User: How does an antibody grip a site where two acidic side chains, costly to strip of water, lie beside a small hydrophobic patch and a glycine-rich loop? The target is N-acetylglutamate synthase from Bacteroidota.

Target sequence: MNKLDFNNKTFSLITNSKNGEVDTETVFEYSQKGNLVTAEYHGGNIRYGKIISVLKSNELHMRYQCITTDDELKAGKAIAEISLNEQGKIKLKLNWEWLGGNQTIGTSEYIEN

Starting antibody Fv: VH: QVQLQESGPGLVKPSETLSLTCTVSGSSVSDGATHWVRQPPGKGLEGLGVILPLDVTRYNSALMSRVTISKDNSKSQVSLKMSSLTAADTAVYYCARRNGYSPEYVWGQGTTVTVSS VL: DIQMTQSPSSLSASLGDRVTISCSASQGIGDYLNWYQQKPDGTVKLLIYYADNLASGVPSRFSGSGSGTDYTLTISSLQPEDIATYYCQQRARLPWTFGGGTKLEIK

The two are predicted to dock like this:
């Protein structure tokens, strides 16, 4: 059983290179159908968020959007590198960018709960 | 406005299990994180753990074998259970959450638990 | 778990004095740093969030600064009601961890 499966899995932030709208109180619920990998998220400064991504090799190529608790609409993109930890849990290492006026970039890591 | 109220037994015997409840008003328990923190007499604050949306939990690594945090959405309650109590578990126990959409945290008044035979 | 080291553990100062309290984290916390005031009755109140943002209803004599691993709480002019114990707290990784506290007394 070597095939990745994101269905019915939740993820939480481990680290983030910048203070942002996603923090350790934000929870991501993932789904998968073939190479389509999606998520919904909320918690912390995120009122509601969605991710749409495509699985290519060992990466998720993501577009994401959210509404913050201050009612700001934001969107971004990321490439997530997929690995497994010692317990076989999925780990995601993101190179992300918020889109729009000020291009804010950074990195973050997420772990399967 | 979010308000939090801790409740529990006050006095508990060693080796028993502590059960505490945090009643949340002014926000949904399912939409955010609820933290538990304690303070032994004359000592500092110690984070015990947290329950996040979708029942995701994180616990203090020194206590994780004895601590369980859960929620009951219909009663607007978050519960803390701690097994195998000793005198070292005597403390004031607090819950804390964000205040609505604010990045600020609201704390309850705390409930005192004494572990004594 | 991230360790938080706070200094001094106690402090005695005169009314009107400028007071500083230091907090150091065992690893970078990306400004996910809160300061709390605990009054003698046990009431816990948020003073500063996100390292340098003043919480609602907190007097402007309180301020926070720092980045990375090193953070400071400042009271620009000490008032009688500032008798309390002060704690720093990180929320960069769960669960929360706190500094050991600084007990502030007024001479």
């Amino acid at each position: 059983m070597n095939k990745l499966d994101f269905n019915n899995k939740t993820f939480s932030l481990i680290t983030n290179s910048k203070n942002g709208e996603v923090d350790t109180e934000t929870v991501f619920e993932y789904s998968q159908k073939g190479n389509l990998v999606t998520a919904e998220y909320h918690g912390g400064n995120i009122r509601y968020g969605k991710i749409i991504s495509v699985l290519k090799s060992n990466e998720l190529h993501m577009r994401y959007q959210c509404i913050t608790t201050d009612d700001e609409l934001k969107a971004g993109k990321a490439i997530a590198e997929i690995s497994l930890n010692e317990q076989g849990k999925i780990k995601l290492k993101l190179n992300w960018e918020w889109l729009g006026g000020n291009q804010t970039i950074g990195t973050s890591e997420y772990i399967e709960n | 406005q979010v308000q939090l109220q801790e409740s529990g037994p006050g006095l508990v015997k060693p080796s028993e299990t502590l059960s505490l409840t945090c009643t949340v008003s002014g926000s949904s328990v399912s939409d955010g994180a609820t933290h538990w923190v304690r303070q032994p007499p004359g000592k500092g604050l110690e984070g015990l753990g947290v329950i996040l949306p979708l029942d995701v939990t994180r616990y203090n690594s020194a206590l994780m074998s004895r601590v369980t945090i859960s929620k009951d959405n219909s009663k607007s309650q978050v519960s803390l259970k701690m097994s195998s109590l000793t005198a070292a578990d005597t403390a004031v126990y607090y819950c804390a959450r964000r205040n609505g959409y604010s990045p600020e945290y609201v704390w309850g008044q705390g409930t005192t638990v004494t572990v004594s035979s | 778990d991230i360790q938080m080291t706070q200094s001094p553990s106690s402090l005695s100062a005169s009314l009107g004095d400028r007071v500083t309290i230091s907090c150091s984290a065992s690893q970078g916390i990306g400004d996910y740093l809160n300061w709390y005031q605990q009054k003698p009755d046990g009431t816990v109140k948020l003073l500063i969030y996100y390292a340098d943002n003043l919480a609602s209803g907190v007097p402007s004599r309180f301020s926070g600064s720092g980045s990375g691993t090193d953070y400071t709480l400042t009271i620009s002019s000490l008032q009688p009601e500032d008798i309390a114990t002060y704690y720093c707290q990180q929320r960069a990784r769960l669960p929360w961890t706190f500094g050991g506290g600084t007990k502030l007394e007024i001479k």

Expert: Nothing here has been made or tested, so structures and binding effects alike are predictions. Numbering is sequential along each chain; binder residues carry VH or VL, and the rest are the target's.

At the start, VH Arg98 forms salt bridges with both acids, Asp23 and Glu25. VL Arg91 also pairs with Asp23, while VH His35 and VH Tyr105 hydrogen-bond to Glu25. CDR-H2 covers the patch around Val27. This design is our first template, meaning the best so far.

User: Would VH p.Ala33Phe with VL p.Arg91Trp be a step backward?

Expert: Yes, predicted binding worsens greatly. VH Ala33 rests against Glu25 in the template, and VL Arg91 has its Asp23 salt bridge and a backbone hydrogen bond to Thr24. The variant cannot be placed reliably, so crowding and lost charge pairing are only plausible causes.

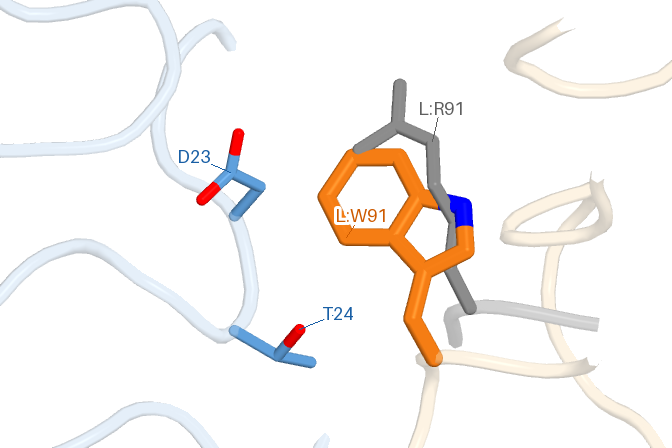
VL p.Arg91Trp beside Asp23 and Thr24, with the old side chain gray, the new one orange and target residues blue. These views use one predicted model apiece and draw its polar contacts as dashes; the text counts only contacts that most of the models share.

User: Is a variant with VH p.Leu52Thr, VH p.Tyr101Val and VL p.Tyr32Thr likely to gain or lose affinity?

Expert: It is predicted to lose a great deal. In the template, VH Leu52 covers Glu25 and Val27, VH Tyr101 lies against Arg47 and Thr69, and VL Tyr32 only grazes the target. No dependable binding mode emerges for the variant. All three side chains shrink, which may leave too little surface to hold it.

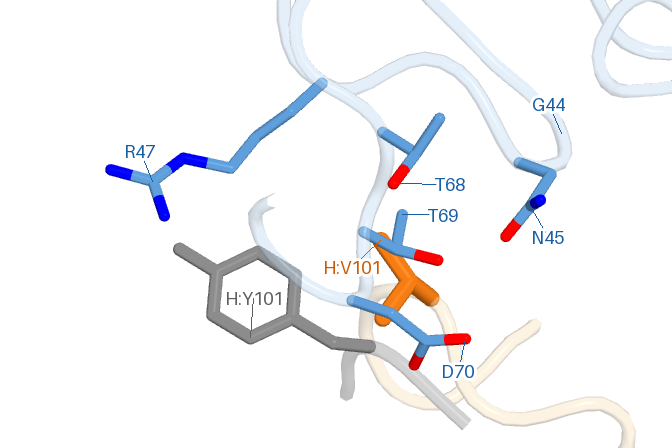
VH p.Tyr101Val, overlaid on the template's pose, near Asn45, Arg47 and Thr69.

User: Would weaker binding be predicted for VH p.Arg98Leu with VL p.Tyr32Phe?

Expert: No, better binding is predicted, and this becomes the template. VH Leu98 gives up both salt bridges but still touches Gly44, and VL Phe32 merely brushes Asn16. Meanwhile VH Tyr101 gains contact with Asn45 and a hydrogen bond to Glu21. Those gains may offset the lost charge pairs, though neither swap can be credited alone.

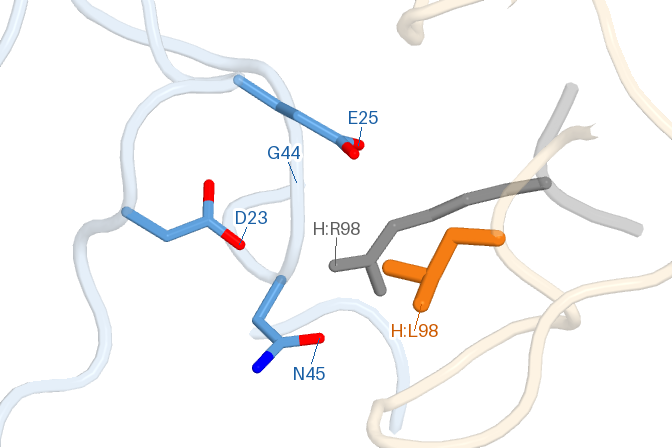
VH p.Arg98Leu among Asp23, Glu25, Gly44 and Asn45.

User: Is combining VH p.Gly32Gln, VH p.Val56Ile and VH p.Leu98Arg harmful or helpful?

Expert: Helpful, by prediction, and all three carry forward. Where glycine has no lasting contact, VH Gln32 lies against Gly43 and Gly44 and hydrogen-bonds to the Gly44 backbone. Glycines leave a loop's backbone accessible, which suits an amide partner. VH Ile56 keeps valine's contacts with Val27 and Asn113. The restored VH Arg98 recovers both salt bridges and bonds to Asn45, while VH Tyr101 leaves Glu21 for Ile46, Arg47 and Thr69. Each swap's share is unknown.

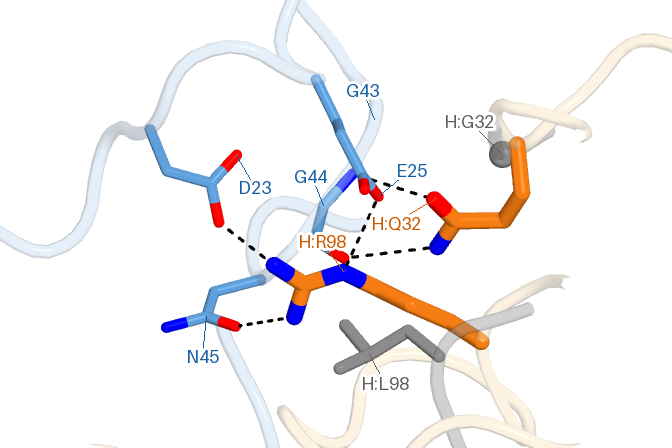
VH p.Leu98Arg and VH p.Gly32Gln with Asp23, Glu25, Gly43, Gly44 and Asn45.

User: Is the variant with VH p.Tyr101Gln and VL p.Arg93Val going to bind worse?

Expert: Yes, worse as modelled, so the template stays. VH Tyr101 spreads across Asn45, Ile46 and Arg47, whereas glutamine hardly reaches Asp70, and VH Arg98 loses its bond to Asn45. VL Val93 drops only faint contacts with Ile14 and Thr24, making the missing ring the likelier cause.

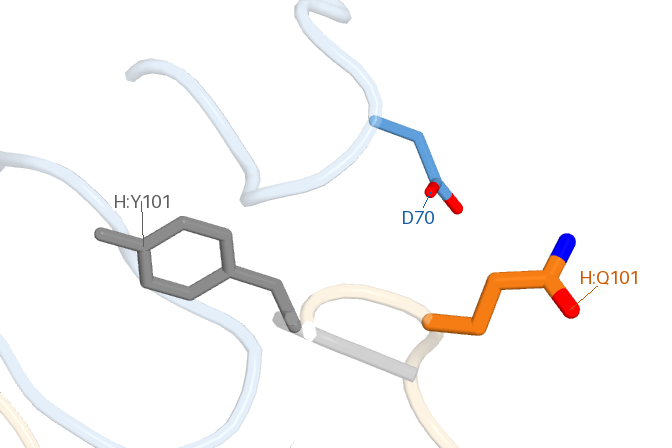
VH p.Tyr101Gln near Asp70, with the template overlaid on the variant's pose.

User: How does VH p.Gln32Asn with VL p.Arg93Glu look for binding?

Expert: Promising: computed binding improves, making this the template. VH Asn32 holds Gly43 and Gly44 as glutamine does, with one less methylene to immobilize. VL Glu93, like the arginine, only skims Thr24. Elsewhere, VH Ser30 gains a backbone hydrogen bond to His42, and VH Arg58 bonds to Ser12. The shorter amide may seat VH better, but the charge reversal could also contribute.

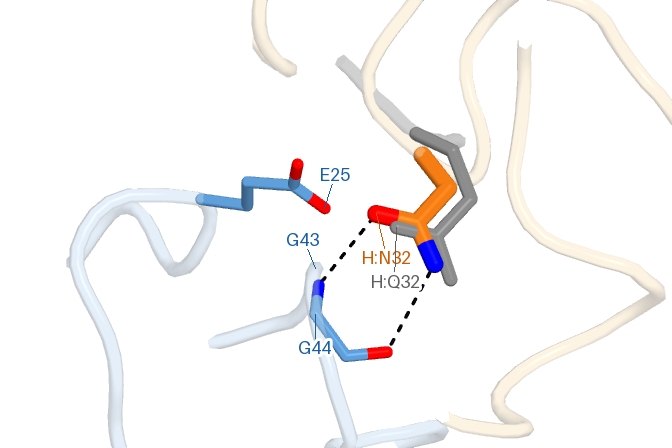
VH p.Gln32Asn beside Glu25, Gly43 and Gly44.

User: Would VH p.Arg58Asp with VH p.Ser102Leu set this binder back?

Expert: Yes, predicted binding falls sharply. VH Arg58 hydrogen-bonds to Ser12 and Asn113, and the short, acidic aspartate reaches neither. VH Leu102 loses serine's slight touch on Thr69, and neighbouring VH Tyr101 shifts from Ile46, Arg47 and Thr69 toward Glu21 and Thr68. Either disturbance could matter.

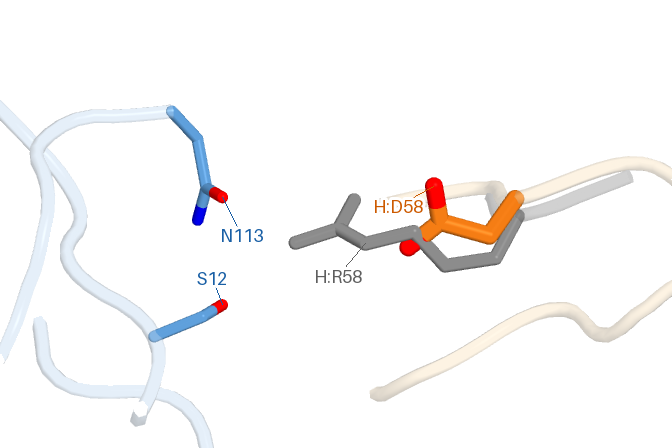
VH p.Arg58Asp with Ser12 and Asn113.

User: Assess whether VH p.Asp31Leu with VH p.Arg98Gln is likely to gain or lose affinity.

Expert: A large loss is expected. VH Gln98 keeps the Gly44 and Asn45 contacts but has no charge to pair with Asp23 and Glu25. VH Leu31 stays as marginal as the aspartate, yet nearby contacts with His42, Gly43 and Val27 drop away. Since the earlier leucine variant fares well without those salt bridges, their loss may not be the whole explanation.

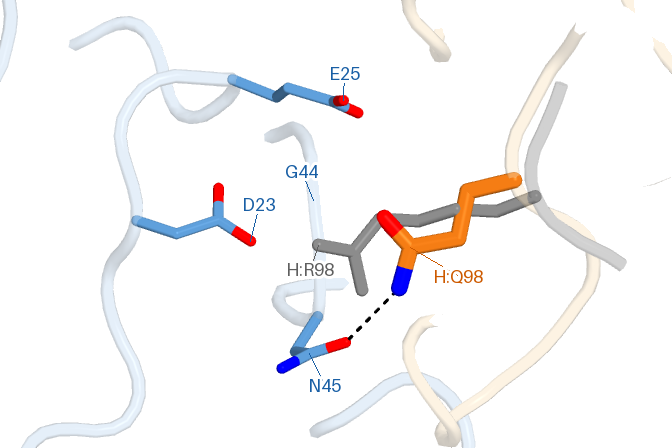
VH p.Arg98Gln among Asp23, Glu25, Gly44 and Asn45.

User: Would one expect VH p.His35Tyr with VL p.Ala92Tyr to bind less well than the template?

Expert: Yes, much weaker binding is predicted. VH Tyr35 hydrogen-bonds to Glu25 as histidine does, and also presses against it. VL Tyr92 adds a graze of Thr15 to alanine's of Thr24, and VH Ser30 loses its His42 bond. These contacts hardly explain so large a drop; perhaps the added bulk strains the fit.

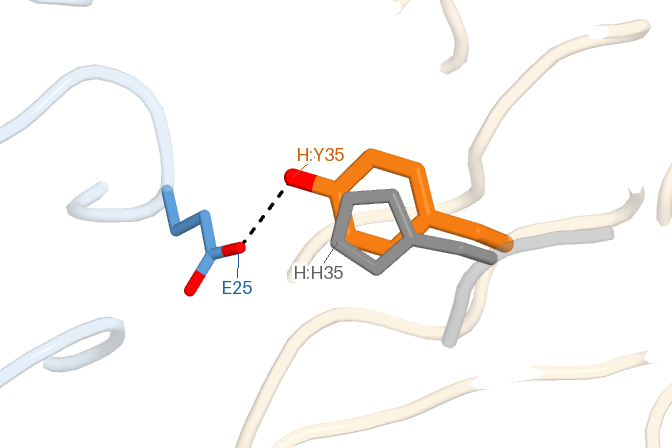
VH p.His35Tyr beside Glu25.

User: Is VH p.Asn99Gln with VL p.Gly30Ser harmful or helpful?

Expert: Neither, apparently: predicted binding is about the same, and the template stays. Neither position engages the target steadily before or after, which probably explains the indifference.

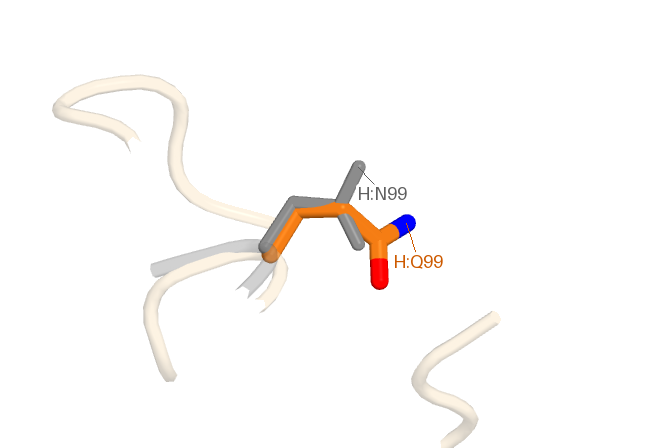
VH p.Asn99Gln, with no target residue close enough to draw.

User: Is VH p.Asn32Asp with VH p.Ile56Val going to bind worse?

Expert: Yes, far worse in the prediction. VH Asp32 keeps the Gly44 hydrogen bond but loses the snug fit against the glycines and brings negative charge close to Glu25, whose salt bridge with VH Arg98 disappears. VH Val56 still covers Val27 and Asn113, as in earlier templates, so repulsion is the stronger suspect.

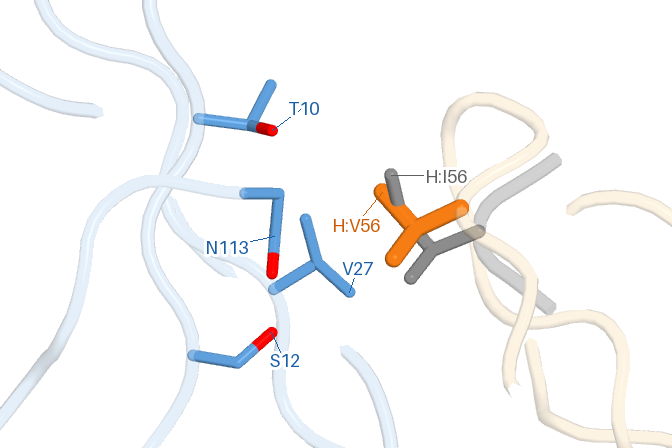
VH p.Ile56Val with Thr10, Ser12, Val27 and Asn113.

User: How do VH p.Asn32Leu, VH p.Leu52Met and VH p.Arg58Leu look together?

Expert: Poor; modelled binding deteriorates badly. Leucine side chains cannot hydrogen-bond: VH Leu32 lets go of the glycine loop, and VH Leu58 of Ser12 and Asn113. VH Met52 lies against Glu25 instead of Val27, and VH Tyr101 slips off Asn45 and Ile46. Removing polar anchors plausibly accounts for part of the loss.

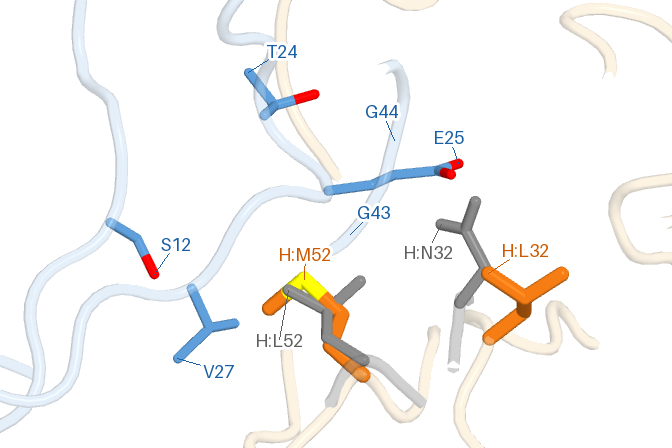
VH p.Leu52Met and VH p.Asn32Leu near Glu25, Val27, Gly43 and Gly44.

User: Would VH p.Arg98Lys, VH p.Tyr101Gly and VL p.Ala92Phe be a step backward?

Expert: Yes, a long one, by prediction. VH Lys98 keeps Gly44 and Asn45 but, despite its charge, forms neither salt bridge, perhaps because it lacks arginine's broad, forked tip. VH Gly101 replaces the tyrosine's contacts with just a backbone bond to Asp70. VL Phe92 remains peripheral, like alanine. The three effects cannot be separated.

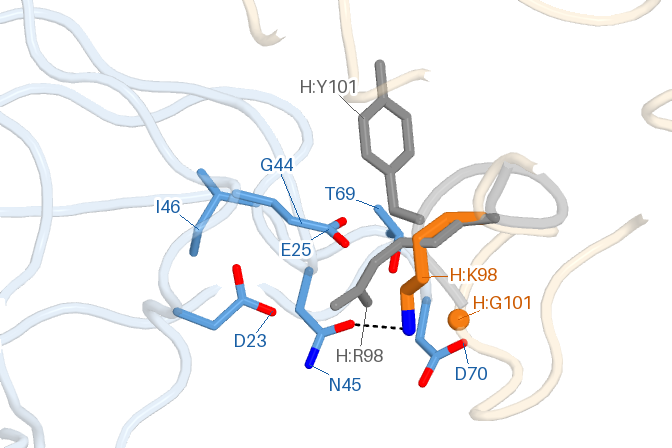
VH p.Arg98Lys and VH p.Tyr101Gly with Asp23, Glu25, Asn45, Ile46 and Asp70.

User: Is affinity likely to rise or fall with VH p.Leu54Ile and VL p.Leu94Lys?

Expert: It is predicted to fall steeply. In the template, VH Leu54 sits on Val27 and Glu29, and VL Leu94 on Thr24. The variant's placement is too uncertain to read new contacts. Isoleucine's branching near the backbone might fit badly, or lysine might bring a charge where a nonpolar contact serves better.

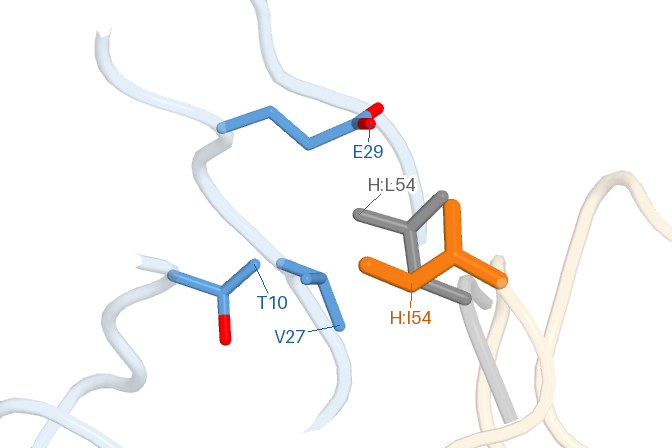
VH p.Leu54Ile near Thr10, Val27 and Glu29.

User: Is weaker binding predicted with VH p.Ala33Asn and VL p.Arg91Asp?

Expert: Yes, far weaker binding is expected, with no trustworthy structure of the complex. Aspartate would put an acid where VL Arg91 pairs with Asp23, and asparagine would add bulk where VH Ala33 meets Glu25. Both variants at these positions change them together, so either could be the sensitive one.

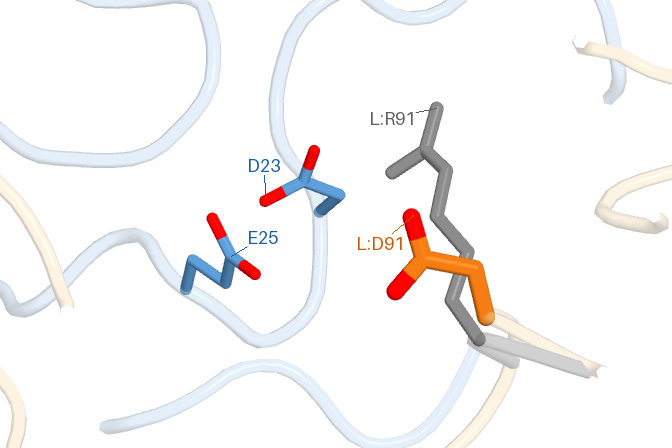
VL p.Arg91Asp, overlaid on the template's pose, beside Asp23 and Glu25.

User: Is VH p.Ser30Asn with VH p.Leu54Phe harmful or helpful?

Expert: Neither, as computed, and the template is kept. VH Asn30 preserves the bond to His42, which uses the backbone and so need not depend on serine. VH Phe54 retains Val27 and Glu29 and adds His42, suggesting room for a ring but no clear reward.

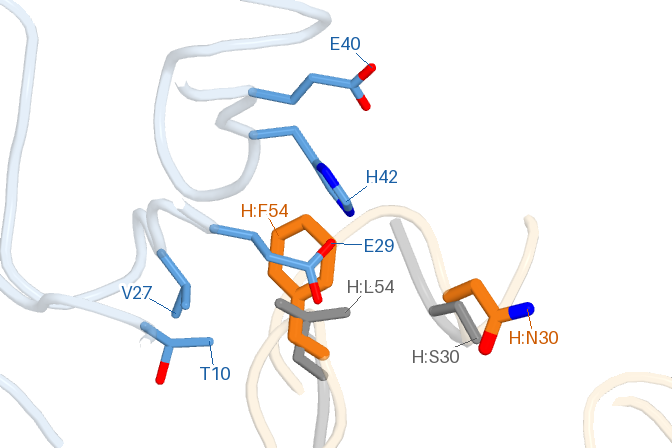
VH p.Leu54Phe and VH p.Ser30Asn with Val27, Glu29 and His42.

User: Which design is best overall?

Expert: The current template, predicted to bind far better than the start. Relative to that design, it carries VH p.Gly32Asn, VH p.Val56Ile, VL p.Tyr32Phe and VL p.Arg93Glu.

Its sequence: VH: QVQLQESGPGLVKPSETLSLTCTVSGSSVSDNATHWVRQPPGKGLEGLGVILPLDITRYNSALMSRVTISKDNSKSQVSLKMSSLTAADTAVYYCARRNGYSPEYVWGQGTTVTVSS VL: DIQMTQSPSSLSASLGDRVTISCSASQGIGDFLNWYQQKPDGTVKLLIYYADNLASGVPSRFSGSGSGTDYTLTISSLQPEDIATYYCQQRAELPWTFGGGTKLEIK

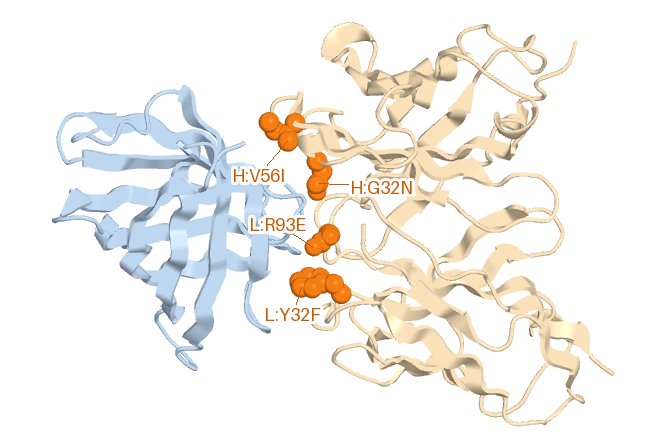
The whole final complex, with the target pale blue, the binder pale orange and side chains that differ from the start as orange spheres.

User: What does this target want from a binder?

Expert: The swaps come in groups, so each preference is an inference. The predictions favor arginines at VH 98 and VL 91 facing the acids, with VH His35 and VH Tyr105 hydrogen-bonding to Glu25 and a small VH Ala33 beside it, although leucine at VH 98 works in one setting. They favor a neutral amide at VH 32 for the glycine loop, an aromatic ring at VH 101 across Asn45 to Arg47, and a long hydrogen-bond donor at VH 58 for Ser12 and Asn113. Nonpolar side chains suit VH 52, VH 54 and VH 56 around Val27, and VL 94 at Thr24, though shape may matter too.

They disfavor acids close to Asp23 or Glu25, extra bulk around that pair, trimming away the VH Tyr101 ring, and leucine in place of the polar anchors at VH 32 and VH 58.